Side-chain preferences of a helical minibinder against a DUF5675 domain-containing protein

An isoleucine lies exposed on a β-sheet of the target, a DUF5675 domain-containing protein. With neighbouring aliphatic side chains it forms a hydrophobic patch, bordered by lysines, glutamates and an arginine. The binder is a 69-residue miniprotein that lays two helices across this surface. All structures described here are computed, and every effect on binding is a judgement drawn from a model's assessment of the predicted interface, not a measurement.

Target sequence: MIEKPKASLLLIRDTFTDKSVVSKLYLNGEFYGHTLELPWNDNKKGISCIPKGVYEVKKRHTEKSKYKYEHLHILDVRDRELILMHIGNYPKNSKGCILLGNTRALNFVGESRKAFYRLMYDLGSFEEIELIIKNR

Starting binder sequence: QKFTEIFLQALESLELMLKELLDKLASASSSSSSEDGDDYGAESIEEDIKDIKEAIQDVLEMLREKRKQ

A model of the two together, with the target as the first chain:
């Protein structure tokens, strides 16, 4: 079987509240789960999700990280630093990062640890990762 | 530049996703209603197709804005 050179994550923001944005996530066209982000607040550090658009993503695992498991770094976000995808269920777990879960509810994603480890396992076969973010 | 490459790569990915979903829609339309309640059925696939088509348009607009510079 030919290895796929690129994983394409498509994030469709579909539910907007004053506390969060909940979205559908696809991997290479297959529905994968749900994500949670902070609401849009003019890309301000610490309180806003990141701008819609297209980003390169790299796997990240460093002993200096708060997160002691392999996770994802979203590169070259305008005026932001260290925007990650990582484990978390609630808006308070994010300062602009993207949280993944198997289920969703109002301002919430469930089973984030399980969903995230599954994603990292599935991404292990790809050499490049992109993230496409669209607002519905 | 590199931004143009990134947008073109994203379009390619979205077009492949769209093709796969259209194929699934054809299959689901022929036999989809007999399964348990989760639910990757024809209606869900159609919503996904709409999302992907809209994402393609968004990326095309980003590419057009880049070319205006």
């Amino acid at each position: 079987m030919i290895e796929k050179p690129k994983a394409s994550l498509l994030l469709i923001r579909d539910t907007f509240t004053d506390k969060s944005v909940v979205s559908k996530l696809y991997l290479n066209g297959e529905f994968y789960g749900h994500t949670l982000e902070l609401p849009w607040n003019d890309n301000k550090k610490g309180i806003s999700c990141i701008p819609k658009g297209v980003y390169e993503v790299k796997k990240r695992h460093t002993e200096k990280s708060k997160y002691k498991y392999e996770h994802l770094h979203i590169l070259d976000v305008r005026d932001r630093e260290l925007i990650l995808m990582h484990i978390g269920n609630y808006p308070k777990n994010s300062k602009g990062c993207i949280l993944l879960g198997n289920t969703r509810a109002l301002n919430f994603v469930g089973e984030s640890r399980k969903a995230f480890y599954r994603l990292m396992y599935d991404l292990g076969s790809f050499e490049e990762i992109e993230l496409i973010i669209k607002n519905r | 530049q590199k931004f143009t490459e990134i947008f073109l790569q994203a379009l390619e990915s979205l077009e492949l996703m769209l093709k796969e979903l259209l194929d699934k829609l054809a299959s689901a339309s022929s036999s989809s209603s007999s399964e348990d309640g989760d639910d990757y059925g024809a209606e869900s696939i159609e919503e996904d197709i709409k999302d992907i088509k809209e994402a393609i348009q968004d990326v095309l607009e980003m590419l057009r804005e880049k070319r205006k510079q």

In the starting model, the binder's first helix runs over target V54, I132 and L10, while its second helix faces target I12, Y26, K134 and R136. Each mutant is made from the best design so far, called the reference, and compared with it. Substitutions always refer to the binder.

The first mutant is K2R+F7Y+D39P. Binder K2 forms a salt bridge with target E56, binder F7 rests against target V54, and D39, in the binder's loop, has no stable partner. Predicted binding is improved, and the mutant becomes the reference. The arginine keeps the salt bridge, the proline remains without a partner, and the tyrosine adds a hydrogen bond to the V54 backbone, while binder M62 leaves target G53. The new bond or a stiffer loop might help, but the substitutions cannot be credited separately.

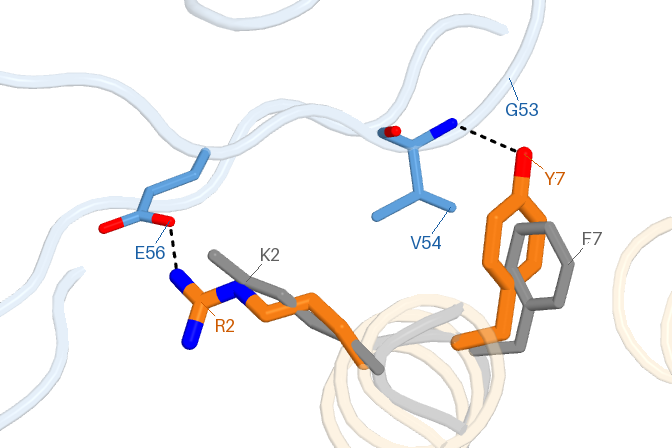
F7Y and K2R beside target G53, V54 and E56, with old side chains in gray, new ones in orange and target residues in blue. Here and below, any dashes link polar atoms that lie close in one sampled model; the discussion ignores those that don't recur across predictions.

M17F+A55E replaces a methionine spread across target S8, L10, N28 and G29, and an alanine that only grazes target K134. The pair is predicted to diminish binding sharply, and the binder can no longer be placed with confidence. A rigid ring may fit poorly where the flexible methionine lay, or the glutamate may bring charge too near the hydrophobic patch.

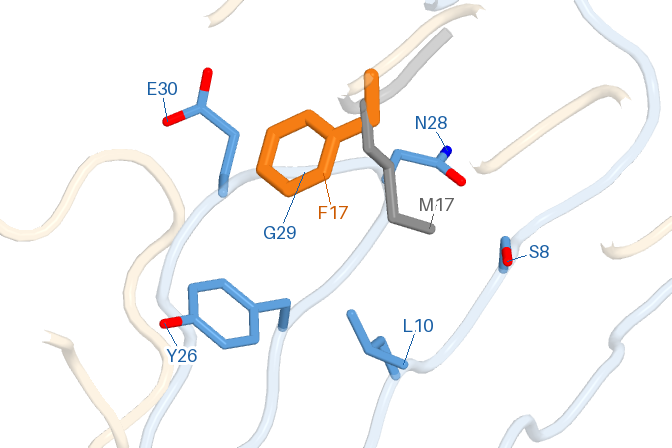
M17F laid onto the reference pose, with target S8, L10, Y26, N28, G29 and E30.

L21F enlarges a first-helix leucine that just reaches target G29. Predicted binding is essentially unchanged, so the leucine stays. The ring settles against target Y26 and G29, but binder M17 loses target N28 and binder K24 loses its salt bridge to target E30. These gains and losses plausibly cancel.

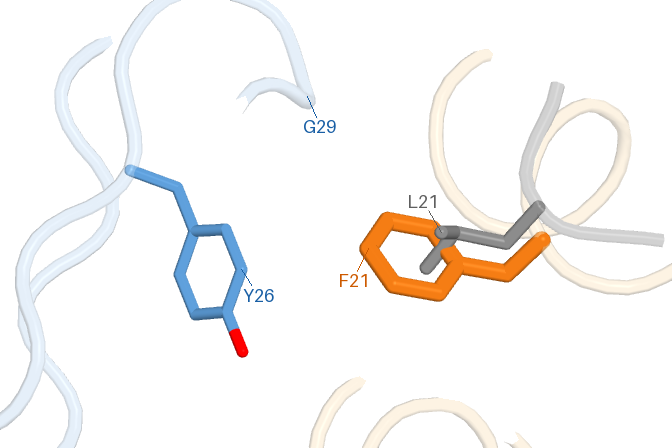
L21F with target Y26 and G29.

In A10S+D51L, the original alanine sits against target V54 and I132, and the aspartate lies on target I12 while pairing with R136. Predicted binding is greatly reduced, with no reliable arrangement of the complex. Serine brings a hydroxyl to a nonpolar contact and leucine cannot form the salt bridge, so either could be responsible.

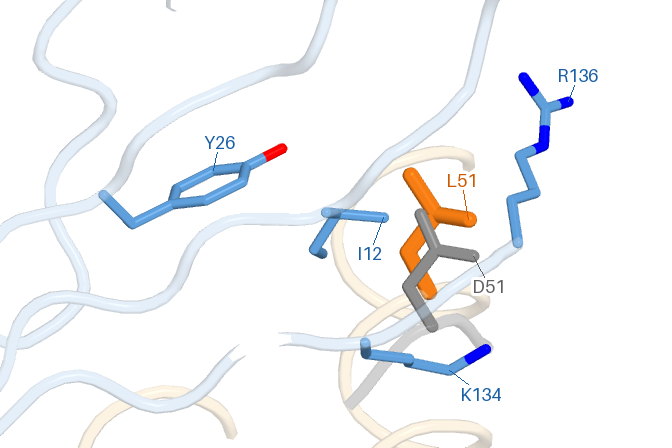
D51L with target I12, Y26, K134 and R136.

A10L+L14N changes the same alanine and the leucine one helical turn along, which contacts target L10 and I132. This mutant is predicted to diminish binding severely. Its contacts are uncertain, but it may crowd the target at binder position 10 while burying a polar amide at position 14.

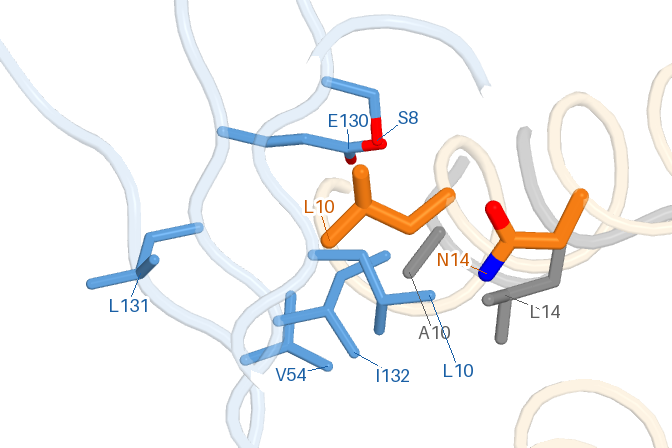
A10L and L14N superimposed on the reference pose, near target L10, V54, E130 and I132.

Q9N+G41S shortens a glutamine linked to target K6 by a backbone hydrogen bond and alters a loop glycine with no lasting contact. Predicted binding is about the same, and the reference is retained. The bond to K6 survives, suggesting that it does not need the longer side chain. Elsewhere, binder D51 gains a salt bridge to target K24 and binder M62 meets target K52, while binder Y40 parts from target F31.

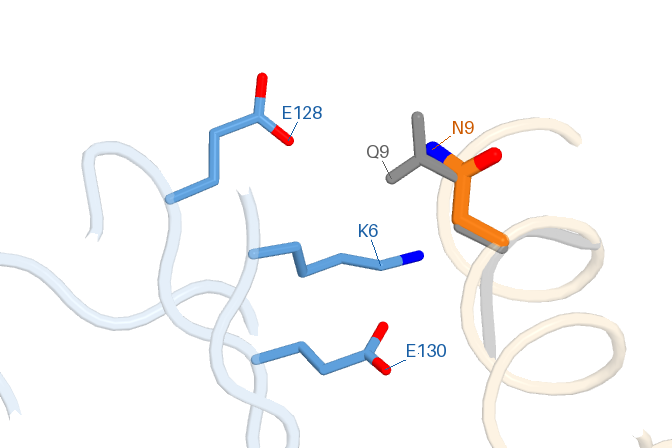
Q9N with target K6, E128 and E130.

L14M+D51A exchanges the leucine over target L10 and I132 and truncates the aspartate that engages target I12 and R136. The result is a large reduction in predicted binding, without a dependable pose. Methionine is hydrophobic but may not reproduce the shape of leucine, and alanine gives up the charge that paired with the arginine.

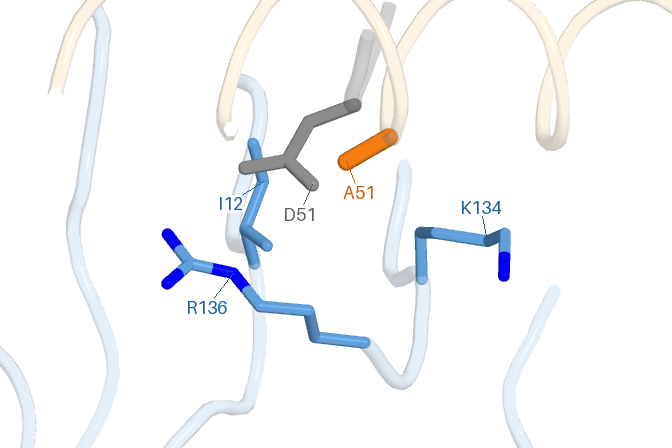
D51A with target I12, K134 and R136.

S13Q+M17T alters adjacent turns of the first helix, where the serine hydrogen-bonds to target K6 and E130 and the methionine covers target S8, L10, N28 and G29. Predicted binding is strongly reduced, and the binder's position becomes uncertain. Glutamine may be too long for the serine's bonding geometry, whereas threonine is short, β-branched and less suited to a helix than methionine.

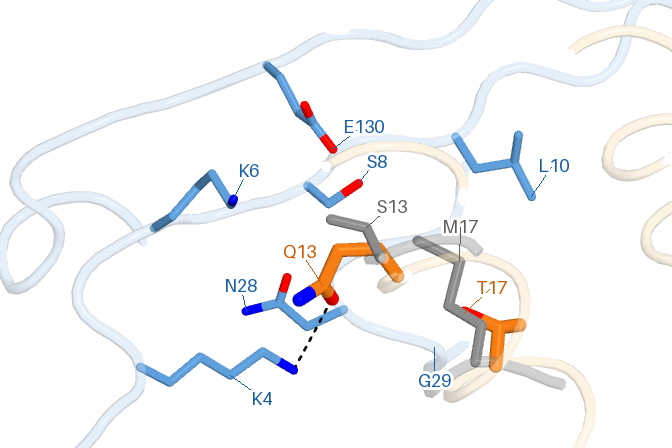
S13Q and M17T among target K6, S8, L10, N28, G29 and E130.

Q9N+L14A again shortens the glutamine bonded to target K6, this time also trimming the leucine on target L10 and I132. Binding is predicted to be much diminished, and no trustworthy complex emerges. Because Q9N was tolerated alongside G41S, the likelier cause is the loss of hydrophobic bulk at binder position 14.

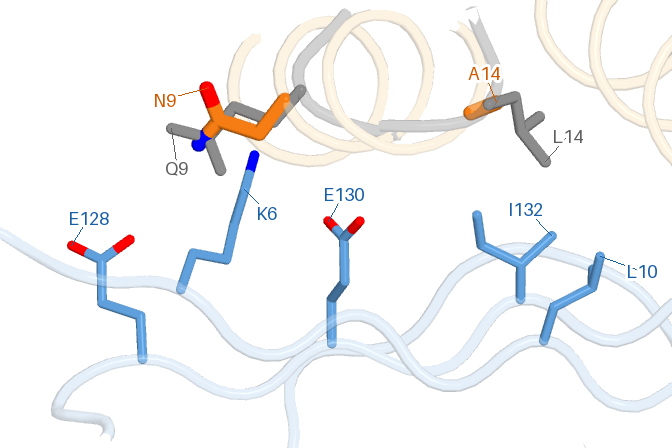
Q9N and L14A with target K6, L10, E128, E130 and I132.

E54Q neutralizes a second-helix glutamate that lies along target K134 and forms a salt bridge with it. Predicted binding is reduced. The glutamine still rests against the lysine and hydrogen-bonds to it. Since the two side chains are nearly the same size, the negative charge itself appears to be what matters.

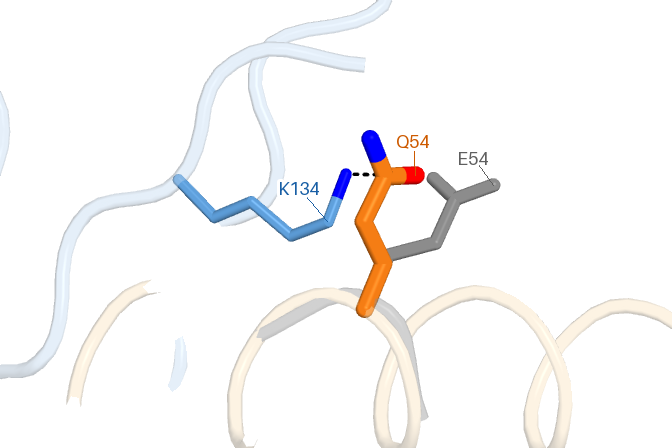
E54Q beside target K134.

L14I replaces the leucine contacting target L10 and I132 with its isomer. This substitution alone is predicted to diminish binding greatly, leaving the binder with no well-defined placement. Isoleucine is similarly hydrophobic but branches nearer the backbone. The position therefore seems to select for shape, consistent with the mutants carrying asparagine, methionine or alanine there.

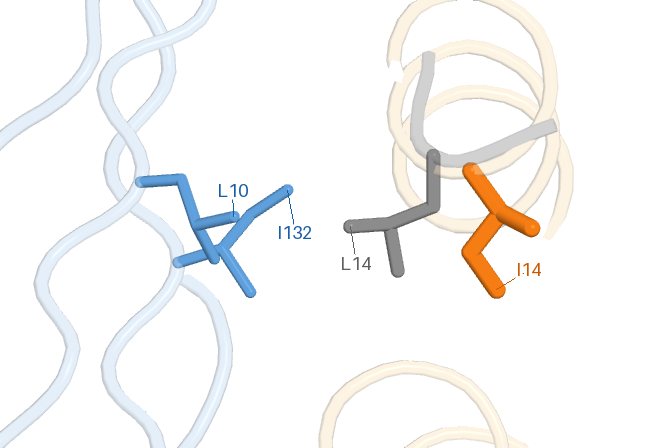
L14I laid onto the reference pose, with target L10 and I132.

I6V+A10I+K24I spans the first helix. Binder I6 touches target V54, binder A10 touches target V54 and I132, and binder K24 pairs with target E30. Predicted binding is heavily reduced, and new contacts cannot be assigned. Crowding at position 10 is a reasonable suspicion, although thinner cover over V54 and removal of the salt bridge may also contribute.

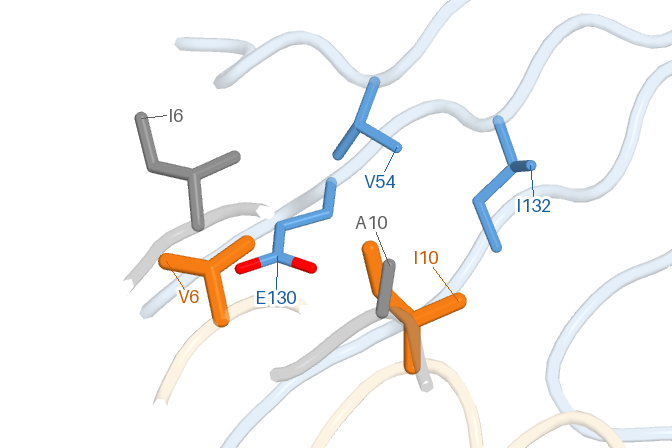
I6V and A10I with target V54, E130 and I132.

K24N changes only the binder lysine that pairs with target E30. It is predicted to diminish binding. The asparagine finds no steady partner, and binder Y40 loses contact with target F31. The missing salt bridge is a likely cause; L21F lost it without a net penalty, but there the added ring contacts may have compensated.

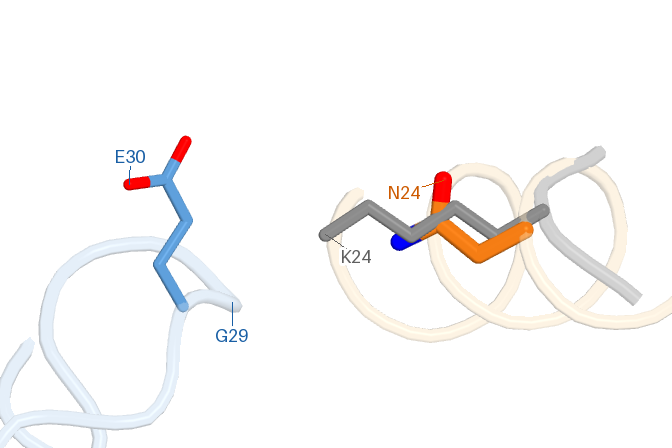
Binder K24N with target G29 and E30.

A10K+E54L substitutes the alanine against target V54 and I132 and the glutamate paired with target K134. Predicted binding is far lower, and the model settles on no convincing pose. Lysine would put a long, charged side chain on a nonpolar surface, while leucine removes a charge that E54Q already suggests is useful.

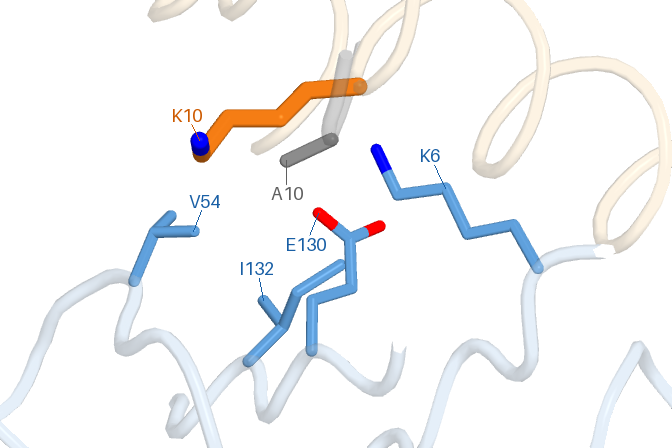
A10K with target K6, V54, E130 and I132.

A10R+A55G changes an alanine on each helix, the first facing target V54 and I132 and the second brushing target K134. Again predicted binding is greatly reduced and the docking is unresolved. Arginine may be too large, and glycine may loosen the second helix. Every replacement of binder A10 has fared badly, though always in company with another substitution.

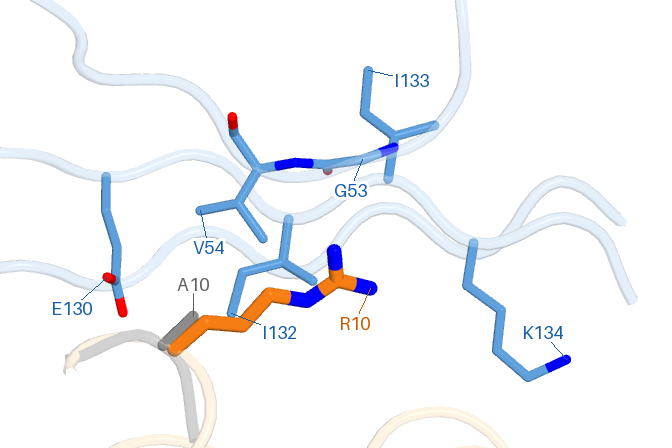
A10R superimposed on the reference pose, near target V54, E130, I132 and K134.

A55L enlarges that second-helix alanine at the fringe of target K134. It is predicted to boost binding, and the mutant becomes the reference. The leucine reaches target L10, I132 and K134, probably filling hydrophobic space that alanine left empty. Nearby contacts shift as well. Binder A10 gains a backbone hydrogen bond to target E130 and binder D51 now touches target K134, while binder L14 and M17 both lose target L10, and the methionine also loses target S8.

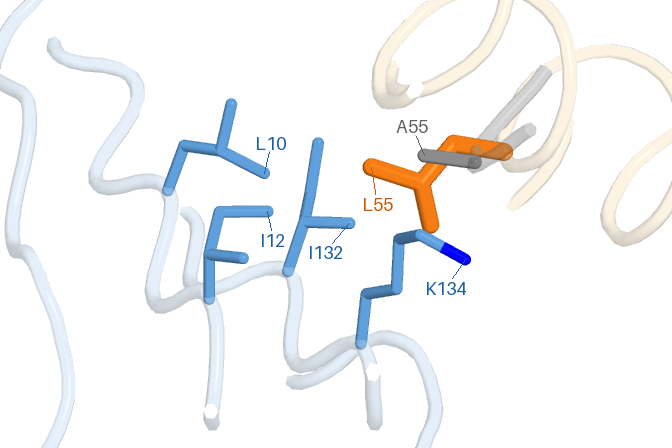
A55L with target L10, I12, I132 and K134.

Y7V+S13K+D51Y replaces the tyrosine on target V54, the serine bonded to target K6 and E130, and the aspartate contacting target I12, K134 and R136. Against the new reference, predicted binding is sharply reduced, with no credible pose. Possible causes include a smaller contact with V54, repulsion between the new lysine and target K6, and loss of the salt bridge to R136.

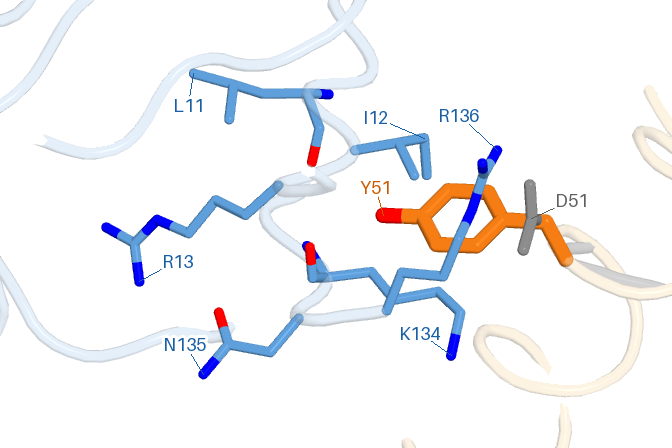
D51Y laid onto the reference pose, near target I12, K134 and R136.

Y7L+L55N changes the same tyrosine on target V54 and the leucine that now covers target L10, I132 and K134. The combination is predicted to diminish binding substantially, and its interface cannot be modelled reliably. A polar amide presumably undoes the packing gained with A55L, although removing the aromatic ring may add to the cost.

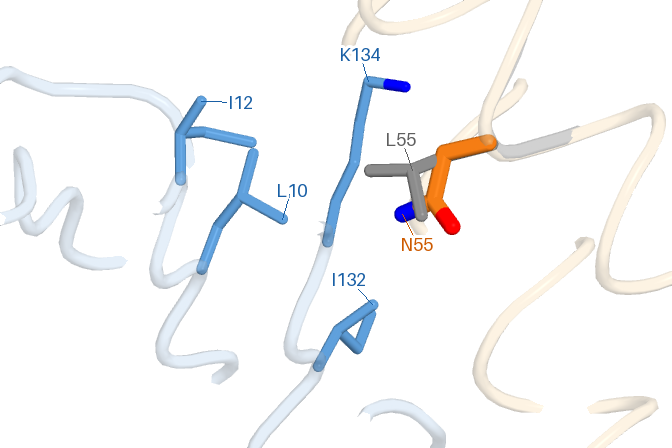
L55N superimposed on the reference pose, with target L10, I12, I132 and K134.

Y7F+D48S removes the hydroxyl from the tyrosine bonded to the backbone of target V54, and shrinks an aspartate that touches and hydrogen-bonds to target Y26. Predicted binding is improved, and both substitutions are kept. The phenylalanine still lies on V54, whereas the serine scarcely reaches Y26. In the binder's loop, D38 gains a backbone hydrogen bond to target K24, and binder Y40 gains one to target H34 while resting against target R104. Binder A10 loses its bond to target E130. The tyrosine hydroxyl thus seems dispensable, and a smaller, neutral residue at position 48 may let the loop approach, although neither substitution is tested alone.

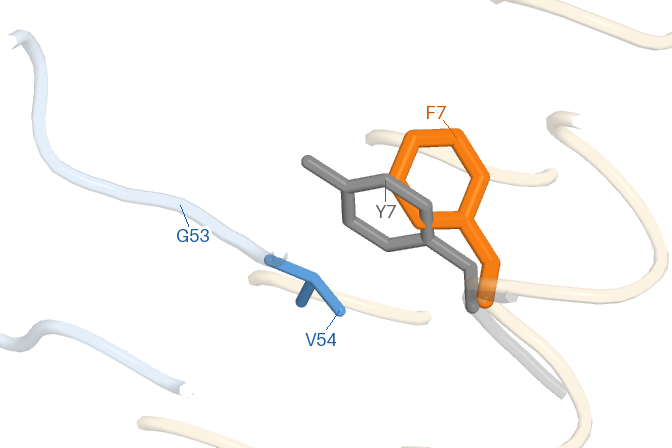
Y7F with target G53 and V54.

This mutant is the best design overall. It differs from the start by K2R+D39P+D48S+A55L, position 7 having returned to phenylalanine. Its predicted binding is greatly improved over the starting design, and its interface is modelled with confidence.

Final binder sequence: QRFTEIFLQALESLELMLKELLDKLASASSSSSSEDGDPYGAESIEESIKDIKELIQDVLEMLREKRKQ

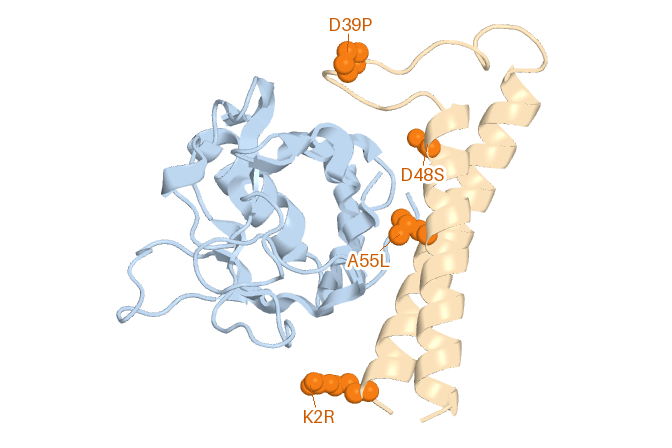
The final complex, with the target in pale blue, the binder in pale orange and side chains that differ from the start as orange spheres.

Taken together, the predictions favor a closely fitted hydrophobic centre over target L10, V54 and I132. The clearest evidence is for leucine at binder position 55, where it outperforms alanine, and at position 14, where even isoleucine is poorly tolerated. Combined substitutions suggest, less firmly, that the binder should keep a small alanine at 10, an aromatic ring at 7, a flexible methionine at 17, and a short serine at 13 to bond with target K6 and E130.

Around this centre, the predictions favor complementary charge, notably binder E54 against target K134 and probably binder D51 against target R136. In the final model, binder E43 and E47 also pair with that arginine, binder R2 pairs with target D76, and the loop adds backbone hydrogen bonds, with a small serine nearby at position 48. Lysine is preferred to asparagine at binder position 24, although its salt bridge is absent from the final model. The changes to avoid are added bulk at position 10, polar or charged groups over the hydrophobic patch, reshaping of binder L14, and removal of the acids that face target K134 and R136.